Biochemist: The target is a DUF4936 domain-containing protein from Polynucleobacter: MNLYVYYKFLVDELPGVSSVVQRVQEQLAKEFPGLEFDLLKRPNKDDAGRETWMEIYILSDAVLPQFRLRLDQLALEEGLPHPRLNELFVPIDS

The starting antibody Fv is: VH: QVQLVQSGAEVKKPGASVKVSCKASGYTFTKSFINWVRQAPGQGLEWMGEIVPYNGKTYYDEKFQGRVTMTRDTSISTAYMELSRLRSDDTAVYYCARSFYYPDELFAYWGQGTTVTVSS VL: DIQMTQSPSFLSASVGDRVTITCRASQSFDNGLAWYQQKPEKAPKRLIYKASTLQSGVPSRFSGSGSGTEFTLTISSLQPEDFATYYCQQLLLISYTFGQGTKLEIK

This is the structural model for those sequences.
Amino acid sequence: MNLYVYYKFLVDELPGVSSVVQRVQEQLAKEFPGLEFDLLKRPNKDDAGRETWMEIYILSDAVLPQFRLRLDQLALEEGLPHPRLNELFVPIDS
Amino acid sequence: QVQLVQSGAEVKKPGASVKVSCKASGYTFTKSFINWVRQAPGQGLEWMGEIVPYNGKTYYDEKFQGRVTMTRDTSISTAYMELSRLRSDDTAVYYCARSFYYPDELFAYWGQGTTVTVSS
Amino acid sequence: DIQMTQSPSFLSASVGDRVTITCRASQSFDNGLAWYQQKPEKAPKRLIYKASTLQSGVPSRFSGSGSGTEFTLTISSLQPEDFATYYCQQLLLISYTFGQGTKLEIK
């Protein structure tokens, strides 16, 4: 199961947010064995100067509900950007 | 079950203020967000702002900046929206709606609405 | 901010008709769009989120499609209880902009 989470925000208004997201991802990796993750961004800002970031999570279907709850809790505690759009993908040969 | 119960209808004069309450139940109040949306008679839905009950942070639409104040009391799971310096075109139904981070959690639950009438 | 424009603003149709309502965004986004039904003197009811995901308890005659800048709500066989105003809403930016609404009257 591949979970893609993306959002747009003005990075200058939330300095240091990349370090916060990385700490959240590292904490989730400790709590969910076998979690794979990444943090990406679009190469260009939009017309209003916002960046688009994408968090990537690869995990089993069985833990997805518990993972979502923990991700939400950590995002709330750390004040991560919102709203957060998402897409759910499975491998083609599933 | 998730419920949002709003305070009753209000009649106000121009220049006054109104404070609408939204009491949440059926979920952990500090683990979600509350948005406020209004609707003038015969008009569409207009987003006013959002409050994060966890820490009290607010986001206001530019149209209302300076006249709106959103607060909460976490001990009674209640959000408030106060609109000051009321004008006749502030006559509307005011809704609270539950939101959070993801599309499945955004605006899925609404209060019943509070009618505010501003007339001389 | 993202402008959301619905068409048509007003629609009159008969029971059993197929009805399509369009929402156009001023900015491209993937599936951050919701659809709402609102009956007179009632709060809006969410029908669809993520452009095409049907809310639990909503009849299967409702469906959503689209991506980018153009999204549609379809009612496959109109019922008398579907008389209402319908709104789209963008969920990409915190301003959560609504379309201006489409009033559906049933003949």

Structural biologist: Every structure and binding outcome here comes from prediction, not measurement.

Biochemist: Numbering each chain sequentially, with H: and L: for heavy and light and no prefix for the target, what does L:G32R do?

Structural biologist: This CDR-L1 glycine just grazes L85. With arginine, the design is predicted to bind worse. No reliable pose emerges, but there may be too little room for a long, charged side chain.

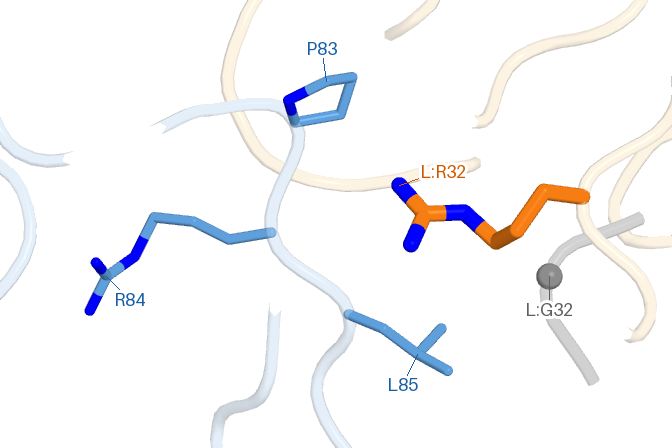
The L:G32R site near P83, R84 and L85, with the old residue gray, the new one orange and the target blue. In every panel, a dashed line is a polar contact in that particular model; some don't hold up in repeat predictions, and the text doesn't count them.

Biochemist: What about L:L93G, in CDR-L3?

Structural biologist: The leucine rests against K8 and R50. Predicted affinity is lower without it. The new arrangement is uncertain, though glycine presumably cannot cover the hydrocarbon stems of those two basic residues.

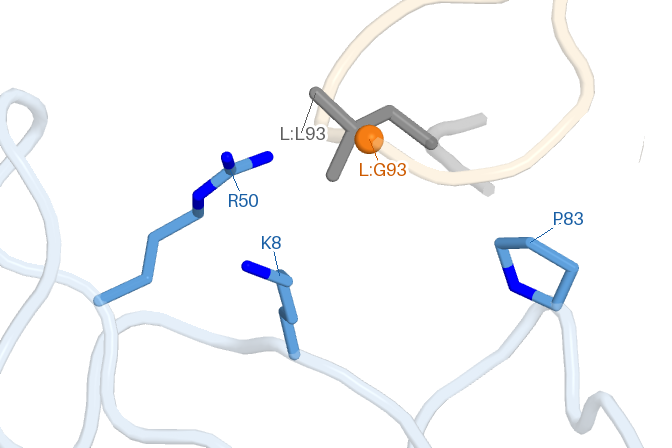
L:L93G beside target residues K8, R50 and P83.

Biochemist: And H:F33Q, in CDR-H1?

Structural biologist: The phenylalanine lies against H82. This variant is predicted to bind worse and has no dependable pose. A flexible, polar amide is probably a poor substitute for a flat ring against the histidine.

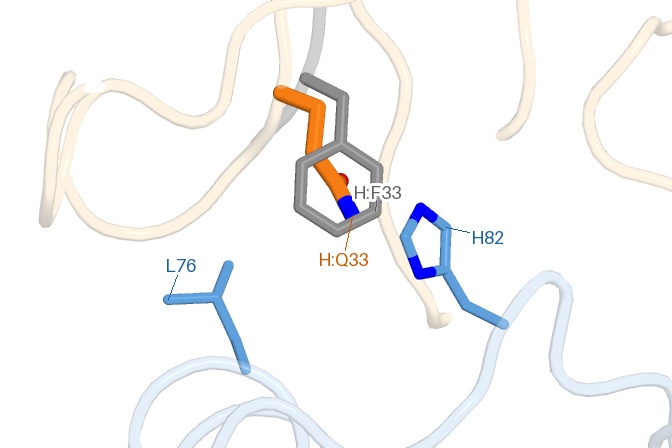
H:F33Q with target residues L76 and H82.

Biochemist: How does H:K31S fare in the same loop?

Structural biologist: The lysine only brushes Q73 and L76. Predicted affinity is about the same, so the starting design remains the current lead. Serine still brushes L76, while H:F100 loses its contact there. Position H:31 looks peripheral.

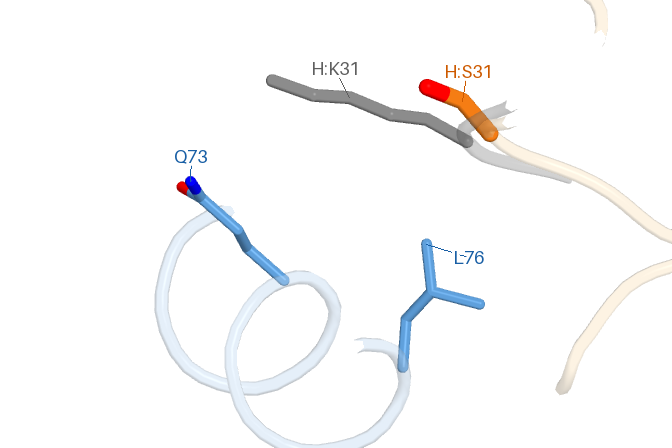
H:K31S near target residues Q73 and L76.

Biochemist: What happens with H:F100H, in CDR-H3?

Structural biologist: The phenylalanine sits against L76, on a target helix. The histidine version is predicted to bind worse. Its contacts can't be assigned with confidence, but a more polar ring may suit that leucine less well.

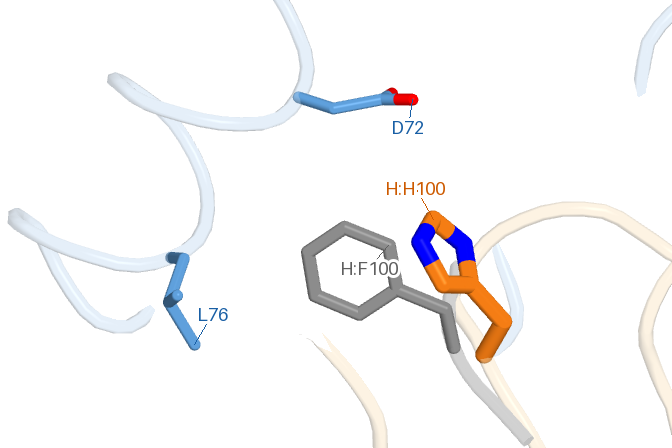
H:F100H alongside target residues D72 and L76.

Biochemist: And L:D30F, in CDR-L1?

Structural biologist: The aspartate touches Y6 and hydrogen-bonds to it. Predicted affinity is higher with phenylalanine, making this the current lead. The ring lies against E87, and L:K50 gains a hydrogen bond to the N86 backbone, although the Y6 bond and the contact between H:F100 and L76 are lost. Replacing a negative charge near E87 with a broad packing surface plausibly helps.

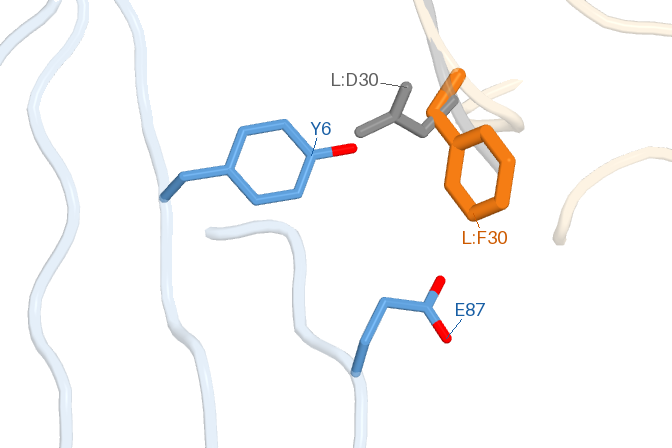
L:D30F with target residues Y6 and E87.

Biochemist: On that background, what does H:Y59L do?

Structural biologist: This CDR-H2 tyrosine leans on H82. The edited design is predicted to bind worse. Leucine makes no lasting contact, H:F33 comes away from L76, H:Y101 loses its bond to the L76 backbone, and L:F30 leaves E87. The tyrosine's reach may help seat the whole Fv.

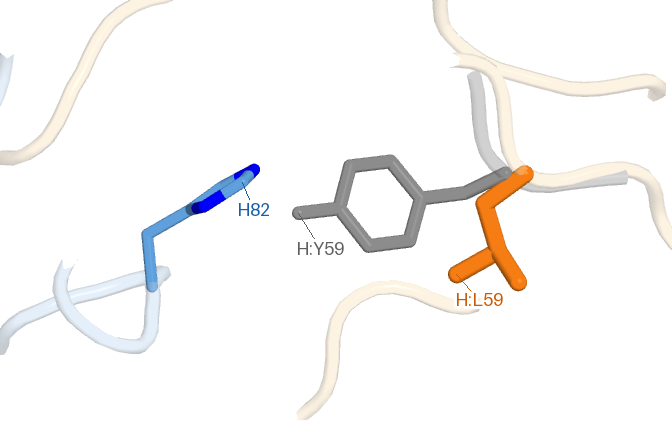
H:Y59L next to target residue H82.

Biochemist: How about L:Y96E, in CDR-L3?

Structural biologist: The tyrosine packs against P83. Glutamate gives lower predicted affinity. It hardly reaches the proline, and H:F33 loses L76, though L:L92 picks up Y6. Aromatic rings pair well with proline, and a carboxylate probably can't fill that role.

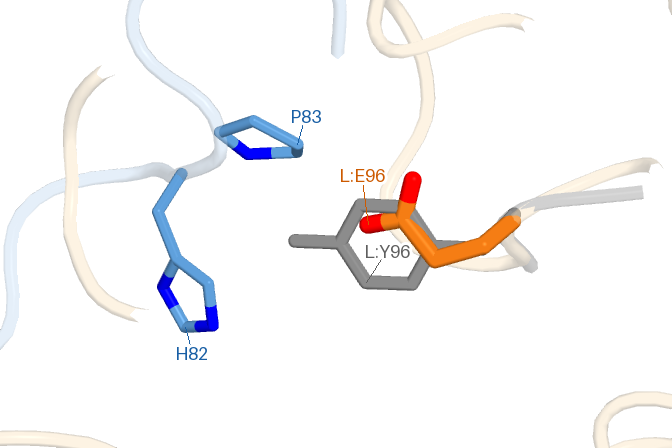
L:Y96E beside target residues H82 and P83.

Biochemist: And L:L91V, in the same loop?

Structural biologist: The leucine has only glancing contact with P83 and L85. Predicted affinity is essentially unchanged, and the edit isn't kept. Valine skims the same pair, so little seems to depend on the extra carbon.

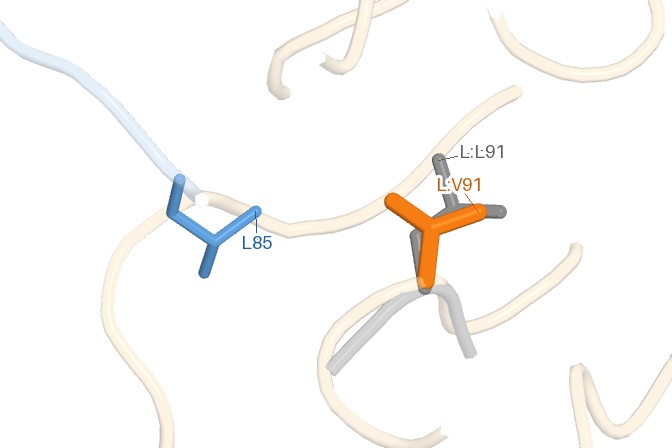
L:L91V near target residue L85.

Biochemist: What does H:Y101I do in CDR-H3?

Structural biologist: The tyrosine nestles among A75, L76, H82 and R84. It hydrogen-bonds to the backbones of A75 and L76, and its own backbone bonds to that of R84. With isoleucine, the design is predicted to bind far worse. The H82 and R84 contacts survive, including the backbone pairing, but those with A75 and L76 vanish. Elsewhere, L:K50 loses its N86 backbone bond, while H:F100 gains packing against D72 and L:N31 against E87. Isoleucine likely fails because it has neither the length nor the hydroxyl to bridge the target's loop and helix.

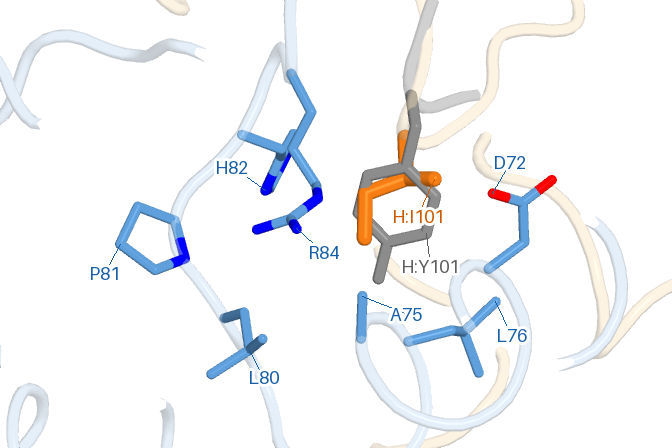
H:Y101I among target residues including A75, L76, H82 and R84.

Biochemist: What about L:K50T, in CDR-L2?

Structural biologist: In the current lead, the lysine bonds to the N86 backbone and forms a salt bridge with E87. Predicted affinity is lower with threonine. It holds no stable contact, presumably being too short to reach that strand and lacking the charge to attract E87.

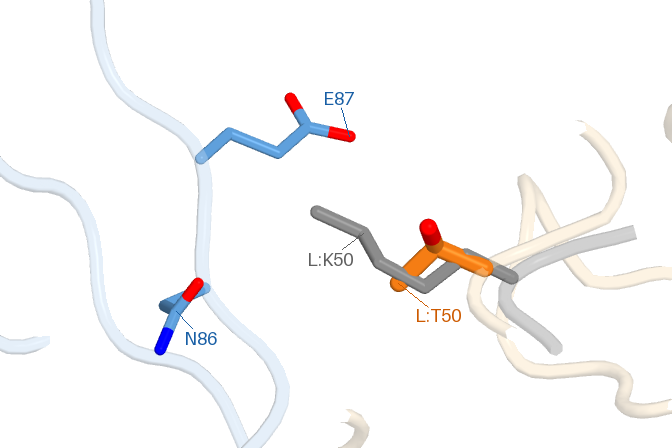
L:K50T with target residues N86 and E87.

Biochemist: And H:Y102S, back in CDR-H3?

Structural biologist: This tyrosine hydrogen-bonds to D72 and presses against D72, R84 and N86. The serine variant is predicted to bind better and becomes the current lead, retaining L:D30F. Serine only grazes R68, D72 and N86, so its own contacts don't explain the gain. However, H:F100 now packs against D72 and L76, and H:Y101 trades its bond to the L76 backbone for one to the L80 backbone, while L:K50 loses its N86 backbone bond. Removing bulk may let the neighboring rings settle better.

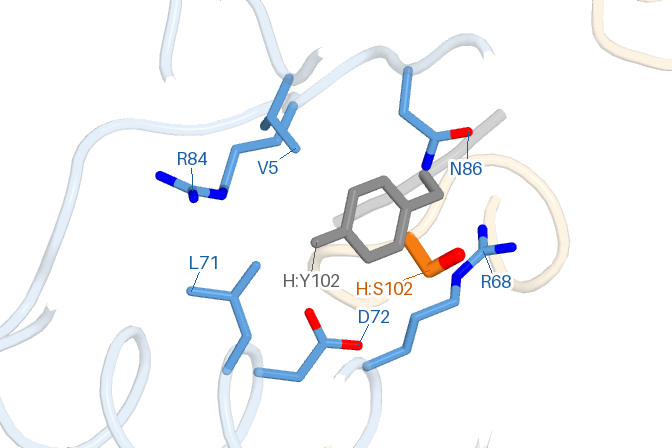
H:Y102S amid target residues including R68, D72, R84 and N86.

Biochemist: From there, how does H:F100N fare?

Structural biologist: The phenylalanine now covers D72 and L76. Predicted affinity is far lower after this step. Asparagine keeps no consistent contact, and L:K50 loses a remaining hydrogen bond to N86. Together with the histidine result, this suggests the position needs a large, nonpolar side chain.

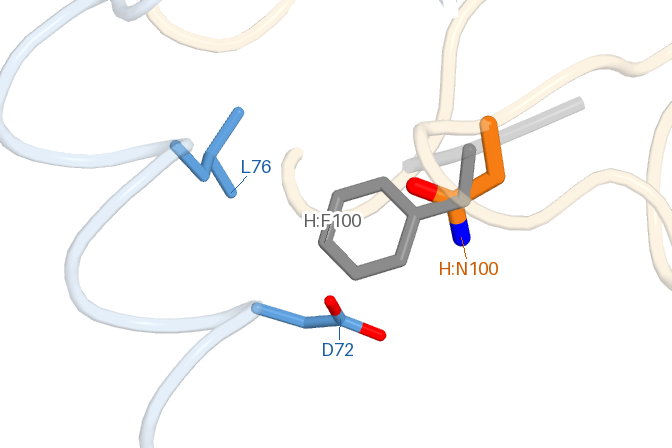
H:F100N beside target residues D72 and L76.

Biochemist: What happens with L:L92Y, in CDR-L3?

Structural biologist: The leucine contacts K8 and L85. The variant is predicted to bind about as well, so leucine stays. Tyrosine keeps both partners and adds Y6, but the extra contact brings no evident benefit.

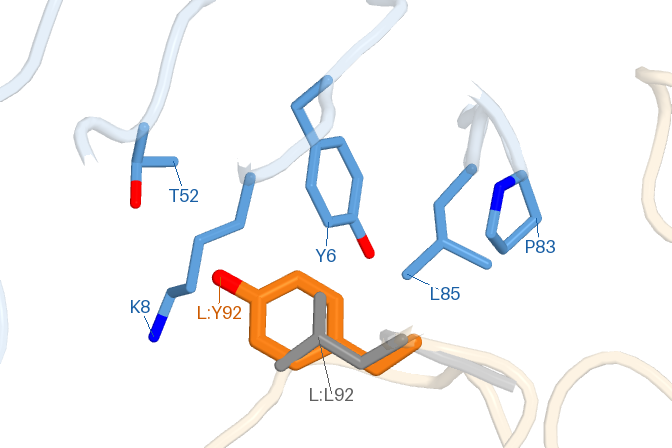
L:L92Y near target residues including Y6, K8 and L85.

Biochemist: And H:D104E, in CDR-H3?

Structural biologist: The aspartate scarcely reaches R68. With glutamate, the design is predicted to bind better and becomes the current lead. A salt bridge forms with R68, probably because one more methylene brings the same charge within range.

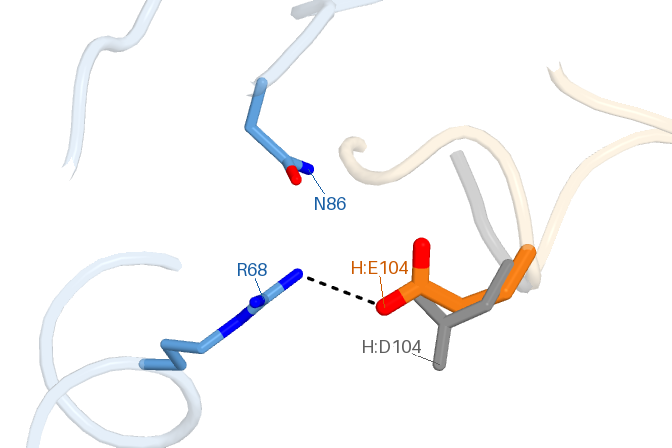
H:D104E with target residues R68 and N86.

Biochemist: How about L:I94V, in CDR-L3?

Structural biologist: The isoleucine rests on H82. Predicted affinity stays about level, and the current lead stands. Valine still meets H82, though L:L92 loses L85. Either branched side chain appears adequate.

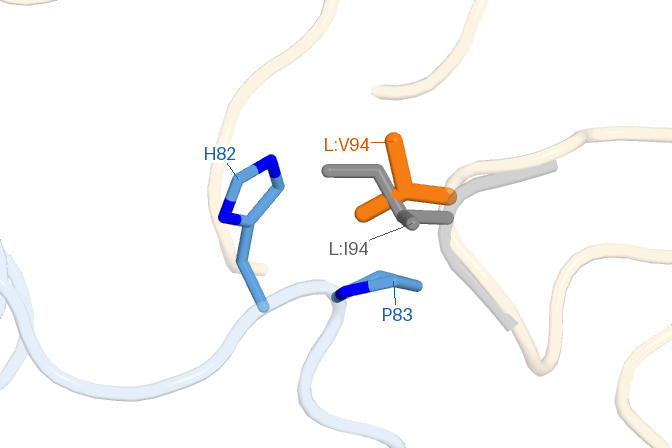
L:I94V alongside target residues H82 and P83.

Biochemist: Which design is best overall?

Structural biologist: The one carrying L:D30F/H:Y102S/H:D104E, which has a confidently modelled interface and is predicted to bind far better than the start: VH: QVQLVQSGAEVKKPGASVKVSCKASGYTFTKSFINWVRQAPGQGLEWMGEIVPYNGKTYYDEKFQGRVTMTRDTSISTAYMELSRLRSDDTAVYYCARSFYSPEELFAYWGQGTTVTVSS VL: DIQMTQSPSFLSASVGDRVTITCRASQSFFNGLAWYQQKPEKAPKRLIYKASTLQSGVPSRFSGSGSGTEFTLTISSLQPEDFATYYCQQLLLISYTFGQGTKLEIK

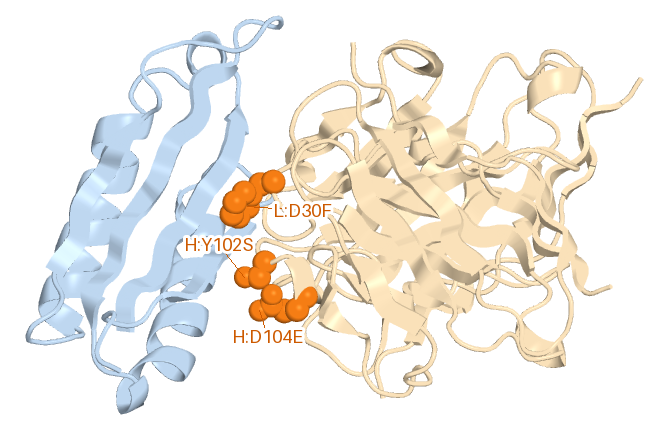
The whole final complex, with the target pale blue, the binder pale orange and side chains that differ from the start as orange spheres.

Biochemist: So what does this target want from a binder?

Structural biologist: The predictions favor aromatic rings over the helix bearing L76 and the loop that follows it. H:F100 and H:Y101 appear to matter most, one supplying a nonpolar face and the other both packing and hydrogen bonds. H:F33 and H:Y59 meet H82, which also hydrogen-bonds to the unvaried H:E50, and L:Y96 covers P83.

Around that core, they favor phenylalanine at L:30 against Y6 and E87, leucine at L:93 against K8 and R50, and charged side chains long enough to reach their partners: glutamate at H:104 for R68, and lysine at L:50 for N86 and E87. At H:102, small serine is preferred to tyrosine. H:31, L:91, L:92 and L:94 tolerate the edits tried without gaining from them.

For predicted affinity, avoid polar or aliphatic replacements of the kind tried at the core rings, stripping the side chain from L:93, shortening L:K50, and putting arginine in place of L:G32.